Substitutions in a minibinder against a Lysobacter TonB domain

The target was a TonB C-terminal domain-containing protein from Lysobacter.

Target sequence: MIRISLRLAAVAAIAGLTACFEAPPPAPSISPTQPLARNTPPPAYPEALACEDVGGQVVLQLEIGADGRPASMRLLTSSGESQLDDAAIAAVRGWEFAPATRNGQPVTSRIQVPVTFTPPTPRPERCFVLDEQRASSLN

Starting minibinder sequence: RRRLRRRLRRLLRRLRRLLRRLRRQGRRPRHLFFAVNPNGRVQPPTQMIEEGGITIAFFNIPDDDDDDDDYEYYEVDPDDLDAAPDHPAFRALQ

Predicted structure:
Amino acid sequence: MIRISLRLAAVAAIAGLTACFEAPPPAPSISPTQPLARNTPPPAYPEALACEDVGGQVVLQLEIGADGRPASMRLLTSSGESQLDDAAIAAVRGWEFAPATRNGQPVTSRIQVPVTFTPPTPRPERCFVLDEQRASSLN
Amino acid sequence: RRRLRRRLRRLLRRLRRLLRRLRRQGRRPRHLFFAVNPNGRVQPPTQMIEEGGITIAFFNIPDDDDDDDDYEYYEVDPDDLDAAPDHPAFRALQ
Repeated sequence: MIRISLRLAAVAAIAGLTACFEAPPPAPSISPTQPLARNTPPPAYPEALACEDVGGQVVLQLEIGADGRPASMRLLTSSGESQLDDAAIAAVRGWEFAPATRNGQPVTSRIQVPVTFTPPTPRPERCFVLDEQRASSLN
Repeated sequence: RRRLRRRLRRLLRRLRRLLRRLRRQGRRPRHLFFAVNPNGRVQPPTQMIEEGGITIAFFNIPDDDDDDDDYEYYEVDPDDLDAAPDHPAFRALQ
């Protein structure tokens, strides 16, 4: 009966060691990544607007899918010119991204994309052809 | 006010880093933007593209941000980043 204390000490030592090893070490974290543009050609600048010195800013919100493609798009701020807005929207449809990742896995994410149209200076030489065509059509 | 100065310094360092990357790629952007969200957080774009009179800037939106409609975009002159703290664009950080 008196030797029970020696066995309890051994069991307590084993249980103590087991409890210390039940918490696994923290797994190495894989840093989250943001979506990155891979192939995002700019919109076509509508020629008539460029020639008339008309610019503006379109702000789009995109949801970038785990496949790296725009899954949805929302127009947040119009430029005030429907042709500029439409040009930006049309360009986005062909865009490709590296998707965002969490723990190394691709996930959906949201980005905002201001697209700023600044009319070129000096005025493109083609604008004079358009000026002549417009003057001709008034006849 | 100490938080505003730290945020401004952090923003300027990140914008300068972006400009150096673009210049190594042979690019000289004429337009540089940053965003301010409704909570007053500021961020540079993750990437920028400038071609043919069109500037595209990409801004990541955090997963938990419900006020994404209230982001404001500010333009800064790339050649004037050293003119903080009195640069007019940095009034948005107040």

All structures and binding effects here were predicted rather than measured, and experiments might show otherwise.

The first trial made the substitution E51Q in the starting design, which served as the template until a variant bettered it. Binder E51 rested against target P42. The mutant was predicted to bind about as well as the template. Q51 kept the contact, which probably depended on the side chain's carbons rather than its charge.

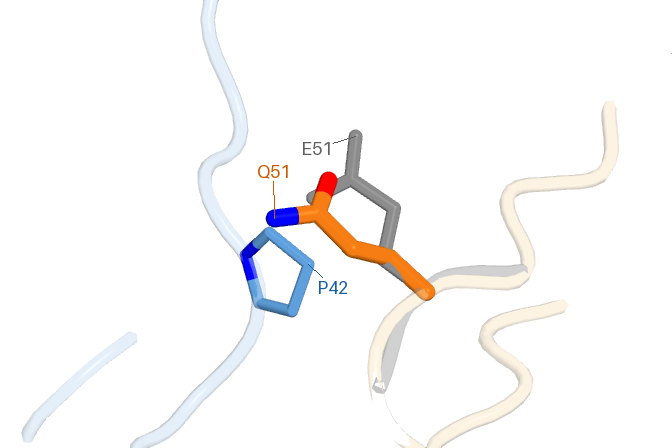
E51Q beside target P42, with the old side chain in gray, the new one in orange and the target in blue. The close-ups each come from a single predicted structure, whose polar contacts are dashed; the description keeps to bonds found in a majority of the models.

Trial 2 tested F33L+D63P+D68P. Binder F33 touched target T116, D63 paired with target R102, and D68 formed salt bridges with target R74 and R110 and hydrogen bonds with target Q61 and Q112. In sum, the predicted change was neutral. L33 met target P114, and the prolines gave up the salt bridges, though the backbone bond to Q112 survived. These loop charges may have contributed little.

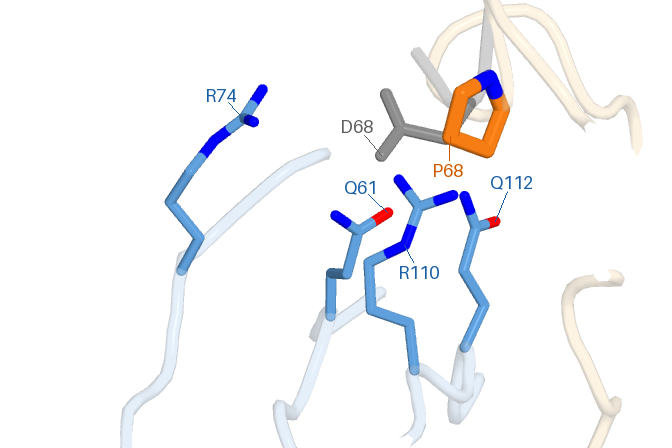
D68P with target Q61, R74, R110 and Q112.

Trial 3, F58M, replaced a ring lying against target A37, T40, W95, F97 and V113. The prediction classified the mutant as affinity-neutral. M58 reached the same residues, suggesting that a flexible nonpolar chain could cover this patch as well as an aromatic one.

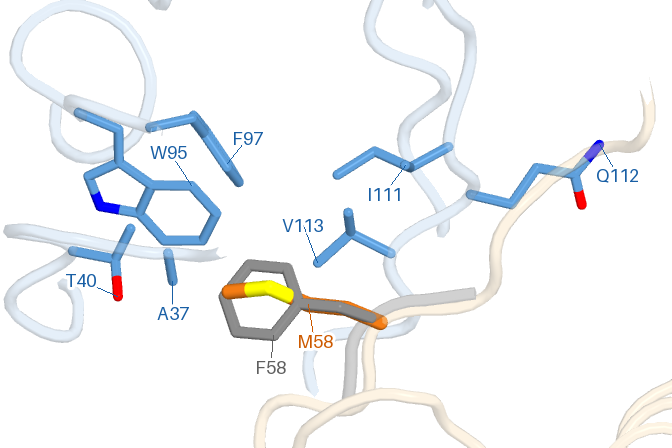
F58M with target A37, T40, W95, F97 and V113.

Trial 4, I56E, altered the binder strand that paired with the target's sheet, where I56 nestled among target P42, W95 and V115. Calculations indicated that it strongly disfavored complex formation. The variant could not be placed reliably on the target. Burying a carboxylate among nonpolar residues probably cost its hydration without supplying a partner charge.

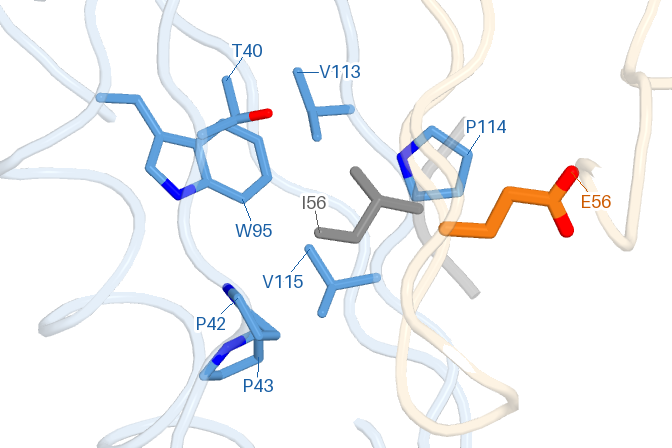
I56E with target P42, W95 and V115.

Trial 5 combined F59M+N60G+Y71N. Binder F59 lay on target P114 and shared a backbone hydrogen bond with target Q112, while N60 touched target Q34 and Y71 touched Q112. Predicted binding gave the advantage to the template. M59 kept the old contacts and N71 bonded to Q112, but G60 only grazed the target, and binder I61, P62 and D65 lost backbone bonds to target R110. Glycine may have loosened the strand's end, although its effect was not isolated.

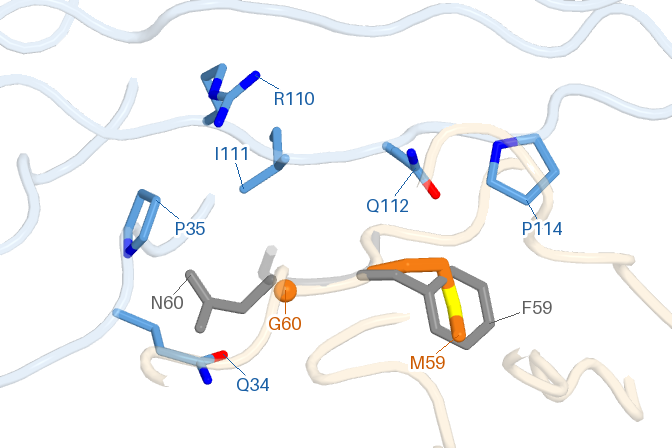
F59M+N60G with target Q34, R110, Q112 and P114.

Trial 6, F33L+D63E+D68V, revisited the ring on target T116 and the aspartates paired with target R102, R74 and R110. The mutant was expected to bind much as the template did. L33 again met target P114, E63 preserved the bridge to R102, and V68 retained only the backbone bond to target Q112. The charge at binder position 68 again appeared dispensable.

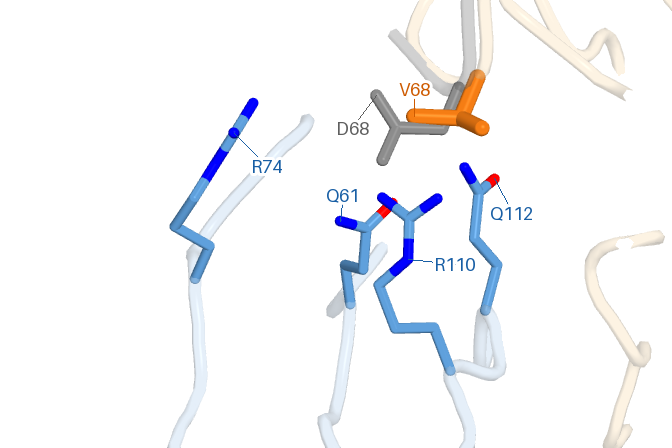
D68V with target Q61, R74, R110 and Q112.

Trial 7 made F33M+I49V+F59L, at residues that respectively touched target T116, skimmed T40 and covered P114. The computed result was a setback. M33 moved to P114, while V49 and L59 kept their predecessors' contacts, so the contacts offered no clear explanation. Removing both rings may have thinned the packing over the target strand.

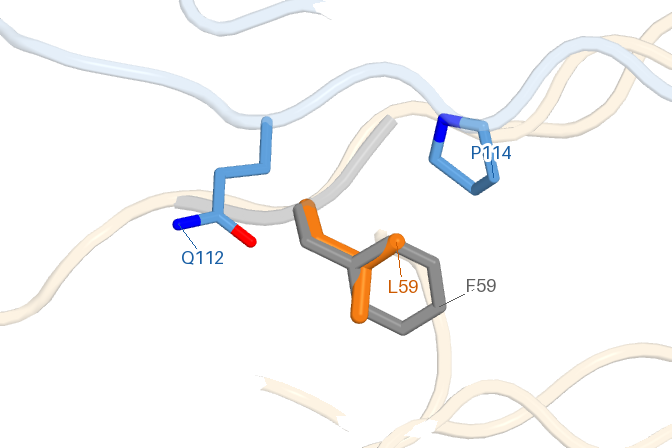
F59L with target Q112 and P114.

Trial 8, T55N, changed a residue of the pairing strand whose backbone bonded to that of target T116. The prediction classified it as affinity-enhancing, and the variant became the template. N55 kept the bond, and binder H31 gained a hydrogen bond to target T118. The benefit may therefore have been indirect, through a small shift in how the binder's sheet sat.

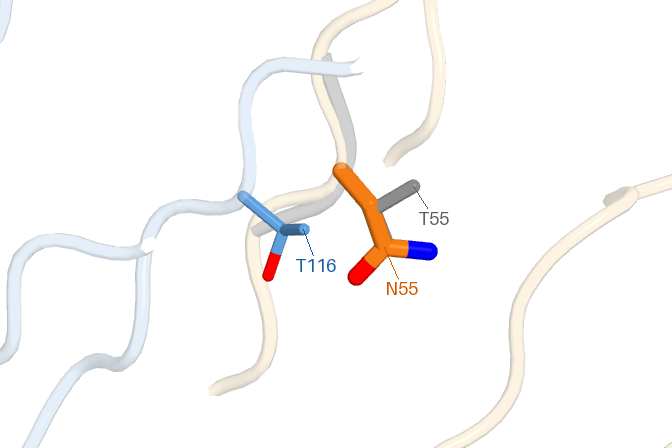
T55N with target T116.

Trial 9 added F58V+D68P+A84I. Binder F58 covered the patch around target W95 and F97, whereas in this template neither D68 nor the helical A84 made lasting contact with the target. Calculations indicated that the combination favored complex formation, and it was carried forward as the template. V58 touched only target I111, P68 made a backbone bond to target Q112, and I84 stayed out of the interface. Binder I49, I56 and F33 reached target W95, P43 and P114, respectively, although some contacts, including the H31 bond, disappeared. Valine may have let its neighbors settle closer while proline stiffened the loop, but no single substitution could be credited.

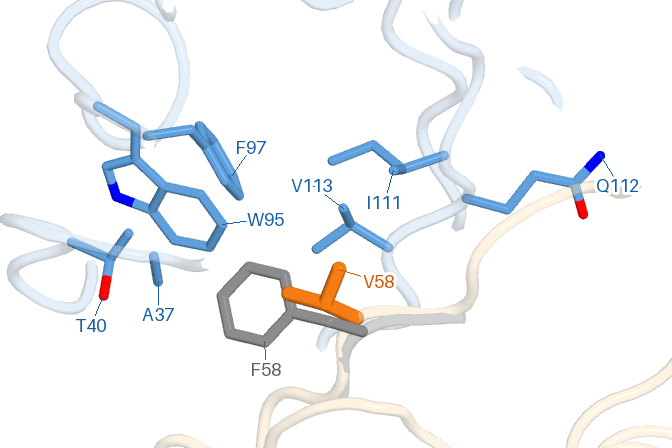
F58V with target W95, F97, I111 and V113.

Trial 10, I56L, reshaped the side chain set among target P42, P43, W95 and V115. Against the template, predicted binding was a tie. L56 lost P43 but held the rest. Taken with I56E, this suggested that the site needed nonpolar bulk more than a particular branching pattern.

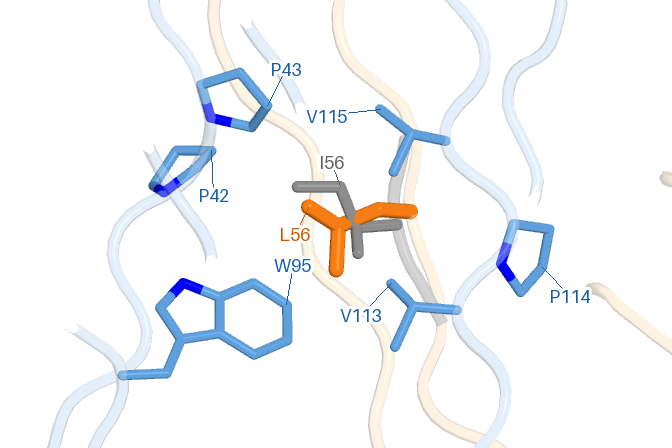
I56L with target P42, P43, W95 and V115.

Trial 11, G53K, added a side chain to the loop just before the pairing strand, where G53 shared a backbone hydrogen bond with target T118. The mutant was predicted to bind far less avidly than the template. No dependable bound arrangement emerged. The turn may have required backbone angles or close clearance that glycine allows and lysine does not.

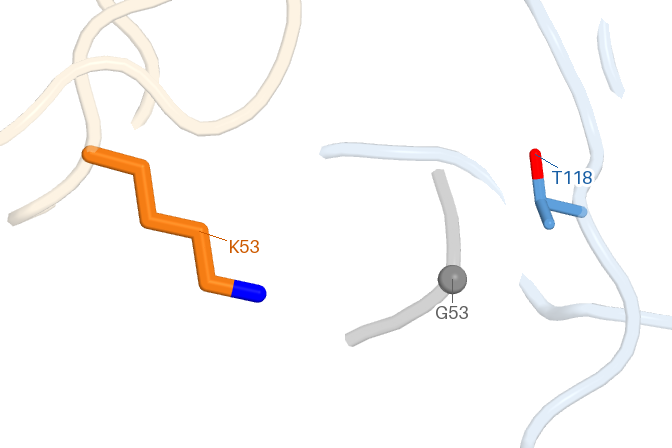
G53K laid onto the template's pose, beside target T118.

Trial 12, T46D+N55T+P68D, restored two starting residues and altered T46, which only brushed target Q34. Binder N55 and P68 made backbone bonds to target T116 and Q112, respectively. The modelled result was a large setback. Those bonds persisted, D46 remained peripheral, and D68 regained salt bridges to target R74 and R110, but binder I49 and I56 parted from target W95 and P43. The added ion pairs apparently could not offset the lost packing. Undoing T55N plausibly contributed, though the three effects were not separated.

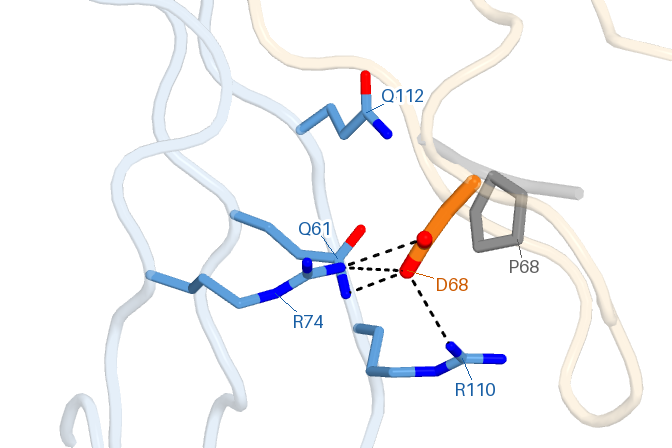
P68D with target Q61, R74, R110 and Q112.

Trial 13, Q47E, put a charge on a residue that leaned on target L36 and A37 and hydrogen-bonded to the A37 backbone. The mutant was classed as affinity-neutral by prediction. E47 still touched A37 but lost the bond, as expected of a carboxylate, which cannot donate one. New contacts from binder I49 to target P42 and from binder D65 to target R110 may have compensated.

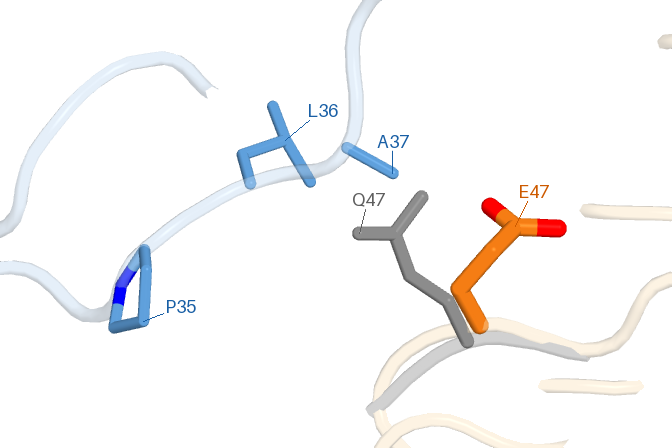
Q47E with target P35, L36 and A37.

Trial 14, D69F, replaced a loop aspartate that formed a salt bridge with target R74. Calculations indicated that it disfavored complex formation. F69 spread over target Q61, R74 and L76, while binder F33 and I49 lost touch with target P114 and W95. The ring's new contacts seemingly did not repay the loss of the ion pair and of packing elsewhere.

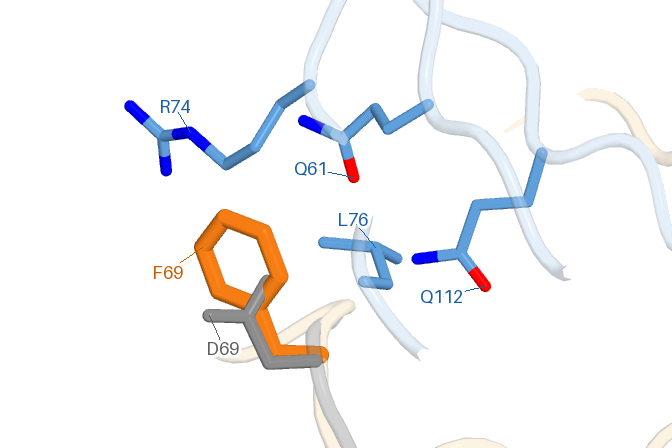
D69F with target Q61, R74 and L76.

Trial 15, F33S, exchanged the ring resting on target P114 for a small polar group. Predicted binding favored the template by a wide margin. S33 made no persistent target contact, and binder I49 and I56 withdrew from target W95 and P43. Since leucine had been tolerated here in earlier combinations, nonpolar bulk probably mattered more than aromaticity.

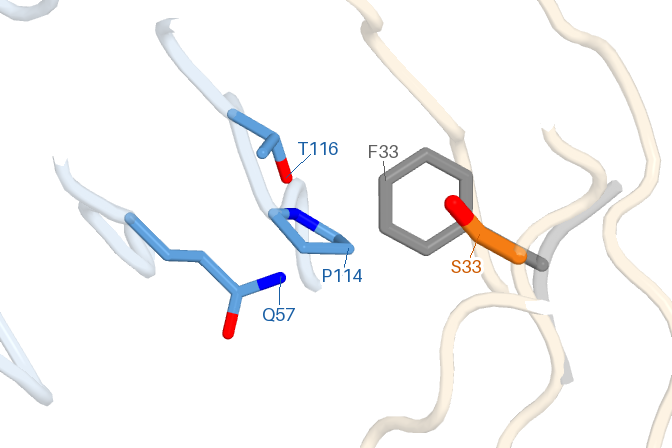
F33S with target Q57, P114 and T116.

Trial 16, E51P, returned to the strand residue beside target P42. The mutant was expected to bind about as avidly as the template. P51 still touched P42, although binder I56 no longer did. As with glutamine, a modest contact without charge appeared sufficient.

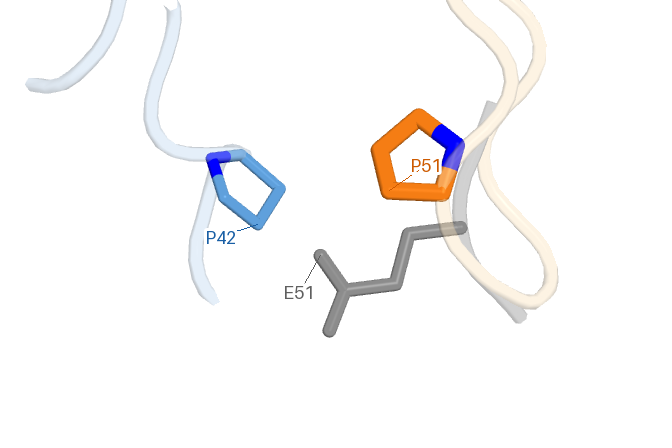
E51P with target P42.

Trial 17 tested I56L+D69Y+E75H. Binder I56 sat in the site around target W95, D69 paired with target R74, and E75 touched and hydrogen-bonded to target T116. The predicted outcome was a large setback. H75 kept its predecessor's contacts, Y69 traded the salt bridge for a hydrogen bond to R74 and packing on target R74 and L76, and L56 lost target P43. Because I56L alone had been neutral and D69F unfavorable, the missing charge at position 69 was a plausible cause, but E75H or a combined effect could not be excluded.

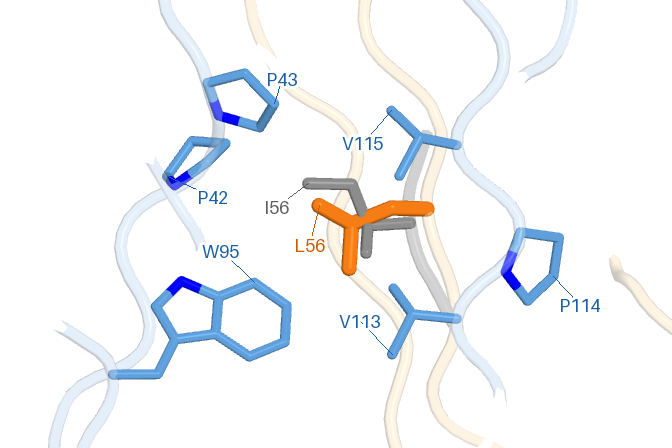
I56L with target P42, P43, W95 and V115.

The best design overall was the template from trial 9, carrying T55N+F58V+D68P+A84I. It was predicted to bind far better than the starting design, with a confidently modelled interface.

Final sequence: RRRLRRRLRRLLRRLRRLLRRLRRQGRRPRHLFFAVNPNGRVQPPTQMIEEGGINIAVFNIPDDDDDPDDYEYYEVDPDDLDAIPDHPAFRALQ

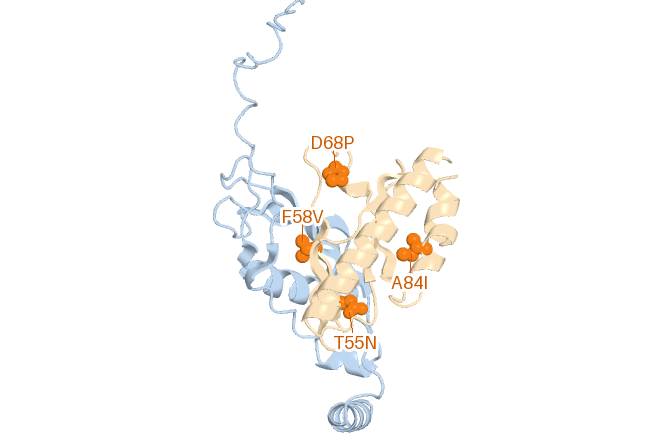
The final complex, with the target in pale blue, the binder in pale orange and side chains differing from the start as orange spheres.

The predictions favored a binder that extended the target's sheet, with binder residues 53 to 61 pairing through backbone hydrogen bonds along target R110 to T118. Within that binder segment they favored glycine at 53, asparagine over threonine at 55, and isoleucine or leucine at 56, facing target P42, W95 and V115. Around it they favored a bulky nonpolar side chain at binder position 33 over target P114, and aspartate at 69 opposite target R74. Valine at binder position 58, proline at 68 and isoleucine at 84 were favored as a set, while positions 47, 51 and 63 tolerated the changes tried.

The predictions argued against a buried charge at binder position 56, lysine at 53, a small polar residue at 33 and aromatic rings at 69. Less certainly, they discouraged replacing binder F59 or N60, which changed only in combinations. Overall, they appeared to reward strand pairing and the nonpolar packing beside it more than additional salt bridges from the binder's acidic loop.